# Nanobody substitutions against Arabidopsis S-protein homolog 6

The surface this nanobody covers on S-protein homolog 6, from Arabidopsis thaliana, is made of several strands and their adjoining loops. Aromatic and aliphatic side chains lie there among glycines, histidines and charged groups.

Target sequence: LQHDGKVFPMKGPLTRVVIYNDNDYLLGVHCKSRDDDHGFHILQKGGLYGWMFYVNFMNSTLYFCGFSQEQVKKGVFDIYKAVRDSSRCRNCTWEAKEDGIYGYGEIPKKNPLFYKWLM

Starting nanobody sequence: EVQLVESGGGLVQAGGSLRLSCAASGFTFSSSYMGWYRQAPGKQRVVVASISTEGNPDYANSVKGRFTISRDNAKNTVYLQMNSLKPEDTAVYYCARFKDSFFPLVDSWGQGTQVTVSS

Computed backbone of the complex, before any changes:
């Protein structure tokens, strides 16, 4: 029963990330990891962009995202970082607001403001 | 010297179709993200669609499902197939080259081609 009783995990849990634009302007979003490039996504007010992935069992999964308002850079931020986020969310919700980026998950935090815009 | 030359605009009745082309020269076309913007009279120039170097498209919500961006790296040409046209699609359409692959910052524009959709 050796094969039936022993499984080496090749991938971690399924995780979903969604980014909402709560601003009145068009928000450019470009998310990348080491191996994935999601391209440009332009979100209207109330618009969203999301994806799903397996967190690797080495807990090293990282997605960073650039944000822009038209031709103006707003910042680059880690939107999923397994060492921070794997314990707080499997459905990781981000809201881009006028003052920055708010993060929500299954484990509540007192202050959901994770990032202020760099400009 | 970078040149972007649009063609294919014109007058079309609502519900009709047009295909725009943008012939590019003066840079390594296959290494650049490309896009289509439009500008209605008295309004800001806004993104319609973008396409990555690998052919991955993104669309403004107002055109999703009706417009298709594509590229032909052998011909150094980017296309916009516009179907089910509406009067609100009336604008000057501009071909754009993005400065880099991470932010949607345009560094080169075409001269534009007029699209007019009659009701």
């Amino acid at each position: 029963l050796q094969h039936d009783g022993k499984v080496f995990p090749m991938k971690g849990p399924l995780t979903r990330v969604v980014i909402y634009n709560d601003n009145d302007y068009l928000l450019g979003v470009h998310c990348k990891s080491r191996d994935d490039d999601h391209g440009f996504h332009i979100l209207q007010k109330g618009g969203l962009y999301g994806w799903m992935f397996y967190v690797n069992f080495m807990n090293s999964t990282l997605y960073f995202c650039g944000f822009s308002q038209e031709q103006v850079k707003k910042g680059v931020f880690d939107i999923y970082k397994a060492v921070r986020d794997s314990s707080r969310c499997r459905n990781c919700t981000w809201e881009a607001k006028e003052d920055g980026i708010y993060g929500y998950g299954e484990i509540p935090k007192k202050n959901p403001l994770f990032y202020k815009w760099l400009m | 010297e970078v040149q972007l030359v649009e063609s294919g605009g014109g007058l079309v009745q609502a519900g009709g179709s047009l295909r725009l082309s943008c012939a590019a020269s003066g840079f390594t076309f296959s290494s650049s993200y490309m896009g289509w913007y439009r500008q209605a009279p008295g309004k800001q120039r806004v993104v319609v669609a973008s396409i990555s170097t690998e052919g991955n498209p993104d669309y403004a919500n107002s055109v999703k499902g009706r417009f298709t961006i594509s590229r032909d790296n052998a011909k150094n040409t980017v296309y916009l197939q516009m179907n089910s046209l509406k009067p609100e699609d009336t604008a000057v359409y501009y071909c754009a080259r993005f400065k880099d692959s991470f932010f949607p910052l345009v560094d080169s524009w075409g001269q534009g081609t007029q699209v007019t959709v009659s009701s």

The target's strands contribute H30, K32, H41, I42, Y49, F64 through S68, V72, K73, G75 and V76, while its loops supply L26, D37 through F40, E70 and Q71. Numbering runs sequentially along each chain and follows no antibody scheme. Every structure and outcome here is computed rather than measured, so treat each as a reasonable guess. Each candidate makes substitutions in the working design, meaning the best binder so far, and is compared with it.

1. As long as F103W is included in CDR3, the binder is predicted to outbind the starting design by a wide margin. The starting design has no reliable placement on the target, so the old phenylalanine's contacts are unknown. The tryptophan lies against target G66, F67, S68, K73 and V76. Glycine leaves a strand's backbone exposed, and a broad, flat ring plausibly covers that opening well. F103W enters the working design.

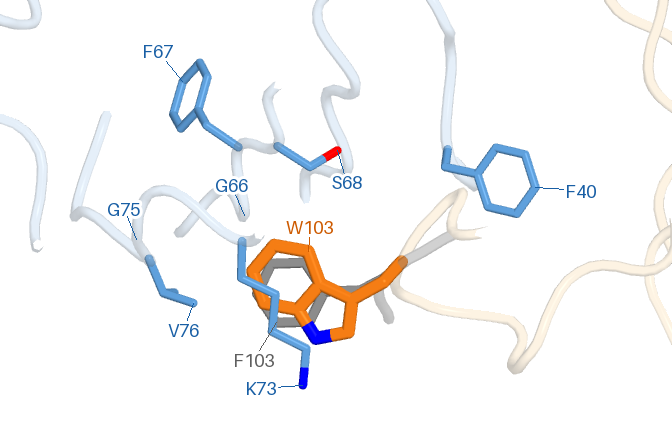
F103W beside target G66, F67, S68, K73 and V76, with the old side chain in gray, the new one in orange and target residues in blue. Each close-up shows one of several predicted models, with close polar atoms joined by dashes; only those that persist from model to model count as bonds in the text.

2. For D58Y in CDR2 together with W103F, the prediction is a looser binder than the working design. Binder D58 touches and hydrogen-bonds to target H41, whereas the tyrosine rests on target D37, H38 and G39 and bonds to the D37 backbone. The smaller ring at binder 103 gives up target S68. Elsewhere, the gains include a salt bridge from binder D100 to target K73, while binder F98 and S101 lose target I42 and H30, respectively. With so much changing, neither substitution can take the blame alone, and neither is kept.

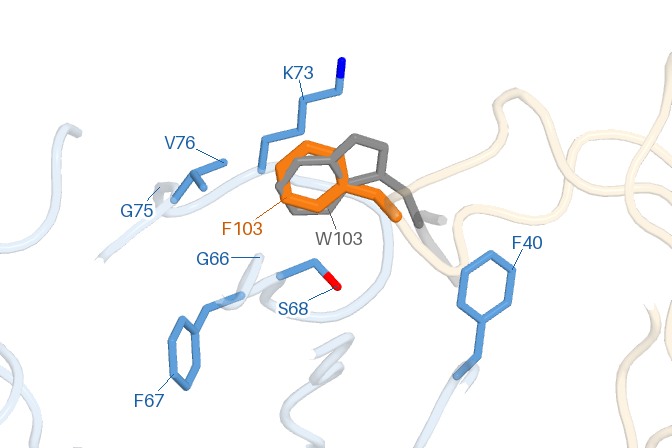
W103F with target F40, G66, F67, S68, K73, G75 and V76.

3. The CDR3 candidate with F98Y and F102Y frankly looks like a large step backward in predicted binding. In the working design, binder F98 leans on target F40 and I42. Binder F102 nestles among target H30, K32, F64 and G66, with a backbone hydrogen bond to H30. Once both rings carry a hydroxyl, no convincing complex emerges. Burying a polar group without a partner may be the cost, though it could arise at either position. Both phenylalanines stay.

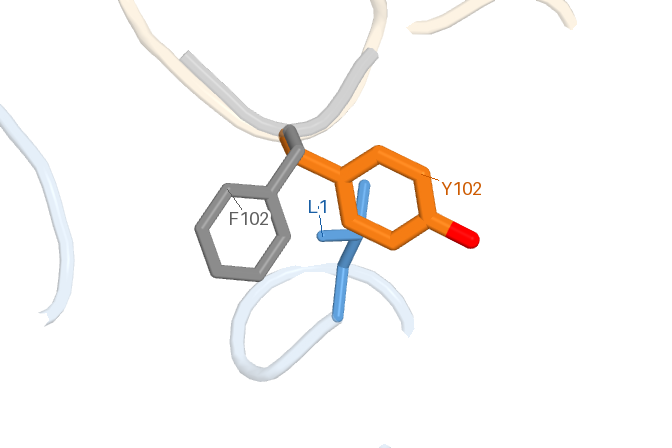
F102Y near target L1, with the previous binder superimposed on the new pose.

4. Predicted binding to the target after D58Y alone is sharply reduced. The aspartate's hydrogen bond to target H41 is removed, and the binder can no longer be placed with confidence. A bulky ring may fit poorly here, yet the same tyrosine finds contacts and costs less in candidate 2, where binder 103 is phenylalanine. Its effect seems to depend on the rest of the binder, in a way the contacts do not explain. The working design is unchanged.

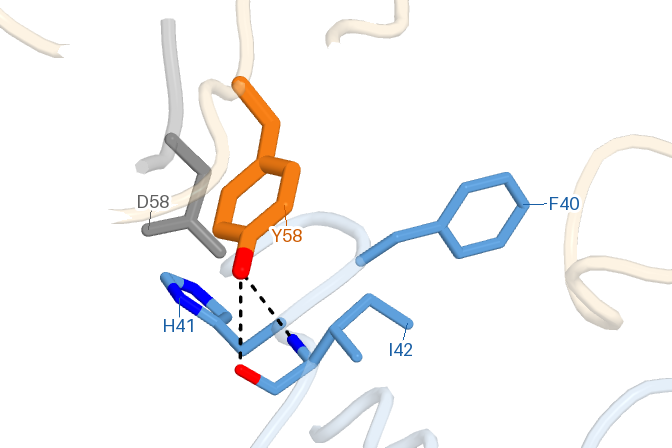
D58Y with target F40, H41 and I42.

5. Against the working design, the candidate with W103F and P104G wins on predicted affinity. Binder F103 still covers target G66, F67, K73 and V76, and makes a backbone hydrogen bond to S68. The proline's packing against target F40 and I42 gives way to a backbone hydrogen bond between binder G104 and target Q71. The whole binder shifts: its framework Q44 reaches target L26 and E70, and its V46 meets target I42, while its Y33 and D58 leave target F40 and H41. Because W103F restores the original residue, this candidate differs from the start only by P104G, which isolates the glycine as the source of its advantage over the start. Proline restricts the backbone and lacks an amide hydrogen, so glycine probably lets CDR3 settle differently. Both substitutions carry forward.

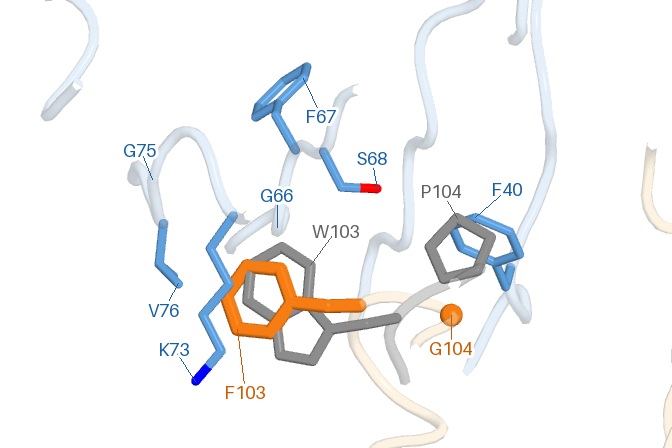
W103F and P104G with target F40, G66, F67, S68, K73, G75 and V76.

6. With F102L included, the binder is expected to fall far short of the working design. Binder F102 now touches target V76 as well as H30, K32, F64 and G66, and retains its backbone hydrogen bond to H30. The leucine version has no dependable binding arrangement. Leucine is hydrophobic too, so this patch seems to need something more, perhaps the reach and flat face of a ring. F102 is retained.

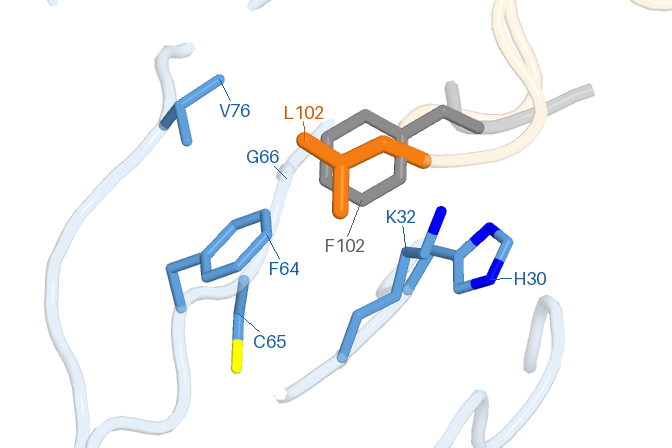
F102L with target H30, K32, F64, C65, G66 and V76.

7. For F102N, the computed outcome is a binder likely much looser than the working design. A short polar amide replaces the ring that spans target H30, F64 and V76, and the binder's position becomes uncertain. Asparagine could in principle make the same backbone hydrogen bond, which suggests that side-chain packing is what holds this residue in place. The substitution is dropped.

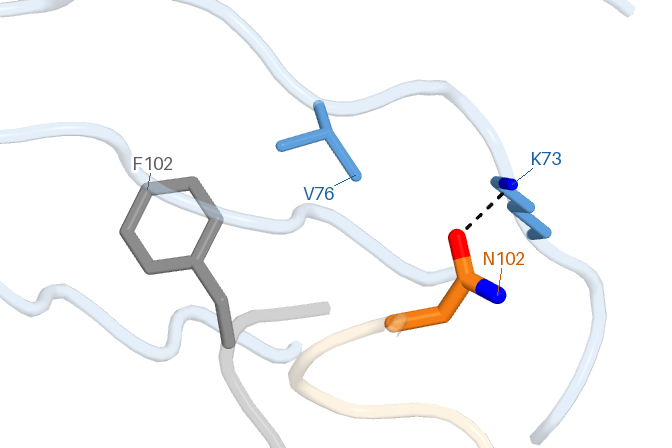
F102N near target K73 and V76, with the previous binder overlaid on the new pose.

8. The G104D candidate looks, in the prediction, like a major setback. Binder G104 makes a backbone hydrogen bond to target Q71, but with aspartate there is no trustworthy complex to inspect. Glycine fits tight spaces and adopts backbone angles that other residues find costly, so a charged side chain may crowd or strain the loop. The glycine stays.

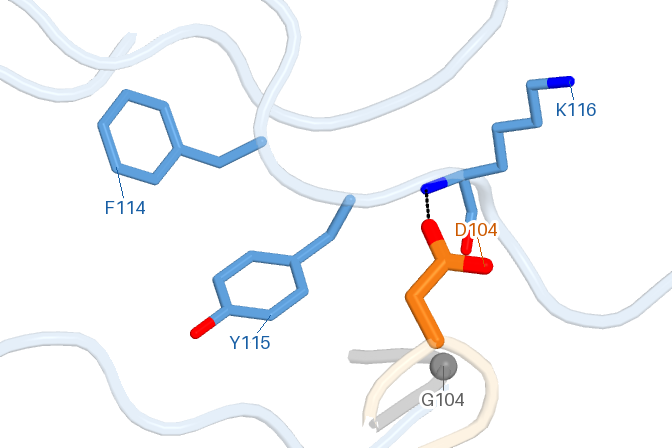
G104D near target F114, Y115 and K116, with the previous binder superimposed on the new pose.

9. After D100Q and L105H in CDR3, modelled binding to the target drops steeply. Both original residues engage target K73: binder D100 forms a salt bridge with it, and binder L105 lies against it and target Q71. Glutamine removes the negative charge, while histidine puts a polar ring in place of an aliphatic side chain. Either could explain why this candidate finds no clear seat, and their effects cannot be separated. Neither carries forward.

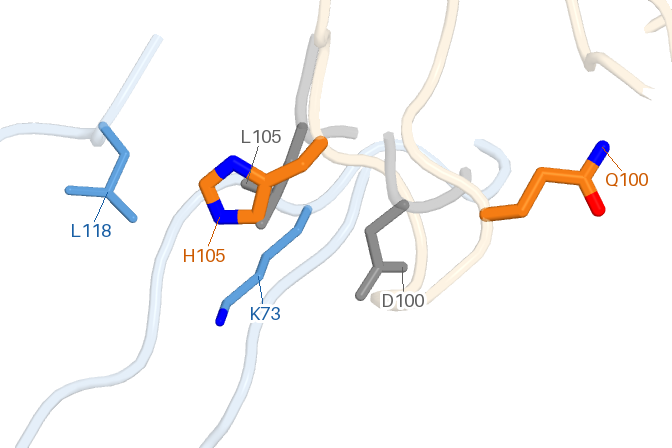
D100Q and L105H near target K73 and L118, with the previous binder overlaid on the new pose.

10. Against the working design, the F102H candidate loses heavily on predicted affinity. The phenylalanine's contacts around target H30, K32 and F64 give way to an unresolved placement. Histidine is flat and aromatic, so a ring alone appears insufficient. Its smaller size and greater polarity probably suit this patch less well. The working design stands.

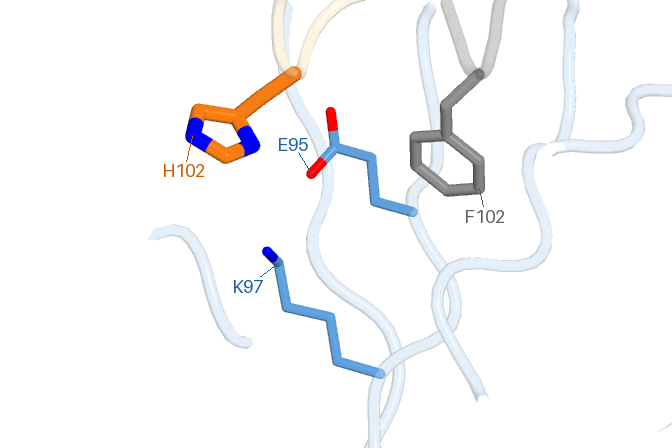
F102H near target E95 and K97, with the previous binder superimposed on the new pose.

11. As long as it carries F102S, the binder is predicted to underperform the working design badly. Serine's small, polar side chain presumably cannot cover the surface that phenylalanine occupies between target H30 and V76, and no credible bound arrangement appears. The substitution is set aside.

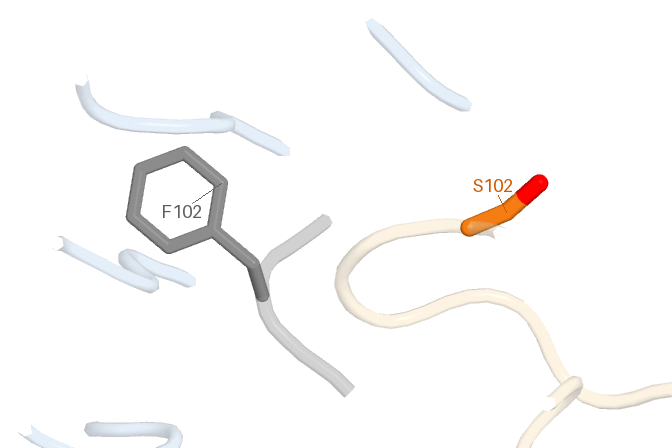
F102S with the previous binder overlaid on the new pose and no target residue near enough to draw.

12. For F102L combined with D107T, the forecast is much weaker binding than the working design's. Binder D107, in CDR3, has no consistent contact with the target, whereas binder F102 is surrounded by target residues. The candidate's placement is unreliable, as it is with F102L alone. Losing the ring is probably explanation enough, so little can be learned about D107T. Neither is kept.

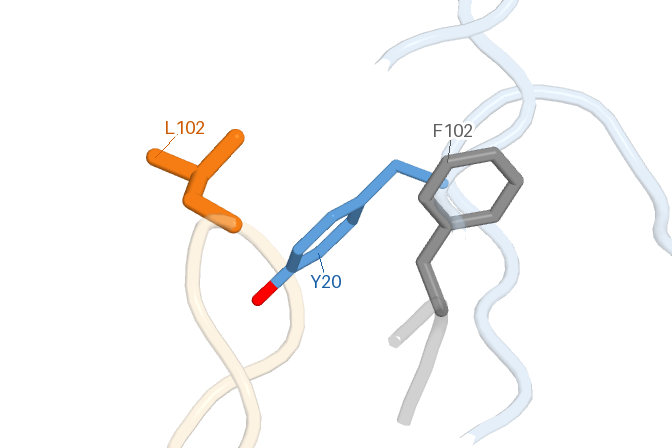
F102L near target Y20, with the previous binder superimposed on the new pose.

13. The D58N candidate looks like an improvement in predicted binding. In the shifted arrangement, binder D58 rests on target G39 with its negative charge close to that of target D37. Asparagine is nearly the same shape but neutral, and it keeps the G39 contact without adding another. Relief of charge repulsion is therefore the likely benefit. D58N joins the working design.

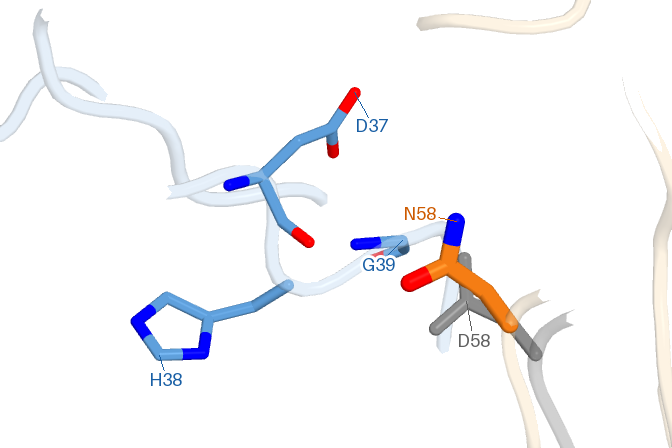
D58N with target D37, H38 and G39.

14. Predicted binding to the target after E54G is about the same. Neither the glutamate nor the glycine at this CDR2 position makes a lasting target contact, which probably explains why removing a charge matters so little here. The working design keeps E54.

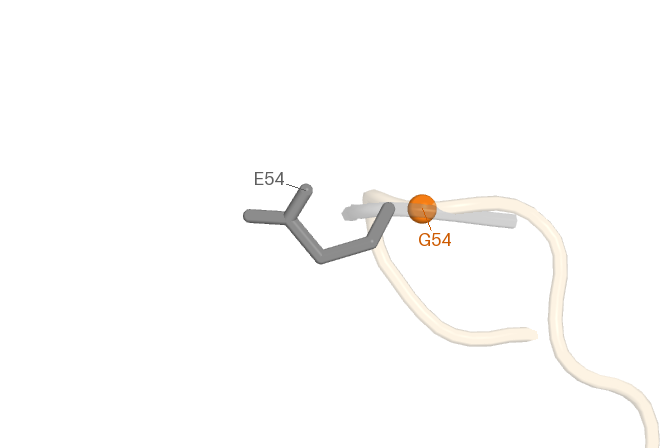
E54G, with no target residue near enough to draw.

The best design overall is candidate 13, which differs from the start by D58N and P104G. It is predicted to bind far better than the start, and its modelled interface is moderately confident.

Final nanobody sequence: EVQLVESGGGLVQAGGSLRLSCAASGFTFSSSYMGWYRQAPGKQRVVVASISTEGNPNYANSVKGRFTISRDNAKNTVYLQMNSLKPEDTAVYYCARFKDSFFGLVDSWGQGTQVTVSS

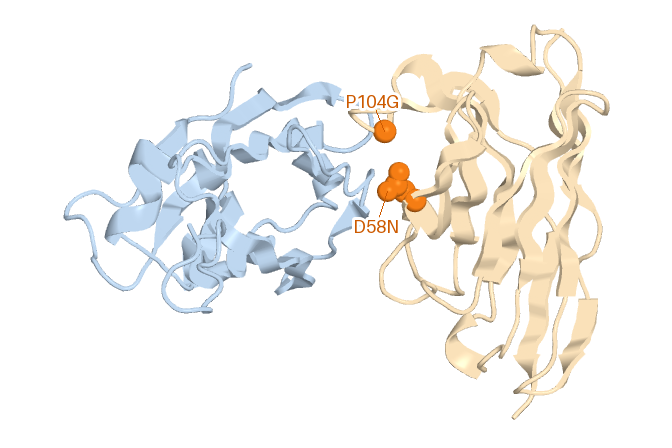
The final complex, with the target in pale blue, the binder in pale orange and the substitutions D58N and P104G marked by orange spheres.

The predictions favor a binder that lays two aromatic CDR3 side chains across the target's strands. Binder 102 needs phenylalanine against target H30, K32, F64, G66 and V76. Leucine, asparagine, histidine and serine each fare far worse, as does tyrosine in its only, paired, appearance. Binder 103 covers target G66 through S68, K73 and V76. Tryptophan is favored there when proline follows, but phenylalanine followed by glycine does better still, and tryptophan with glycine is untested. At binder 104, glycine is preferred to proline or aspartate and, like binder V106, makes a backbone hydrogen bond to target Q71.

Around that core, the predictions favor keeping the binder's acidic D100 and aliphatic L105 against target K73, although they are only tested together. The binder's framework adds Q44 against target L26, V46 against I42, and V47 against F40 through I42, none of them varied. At binder 58, a small neutral amide does best, avoiding both tyrosine's bulk and a negative charge beside target D37.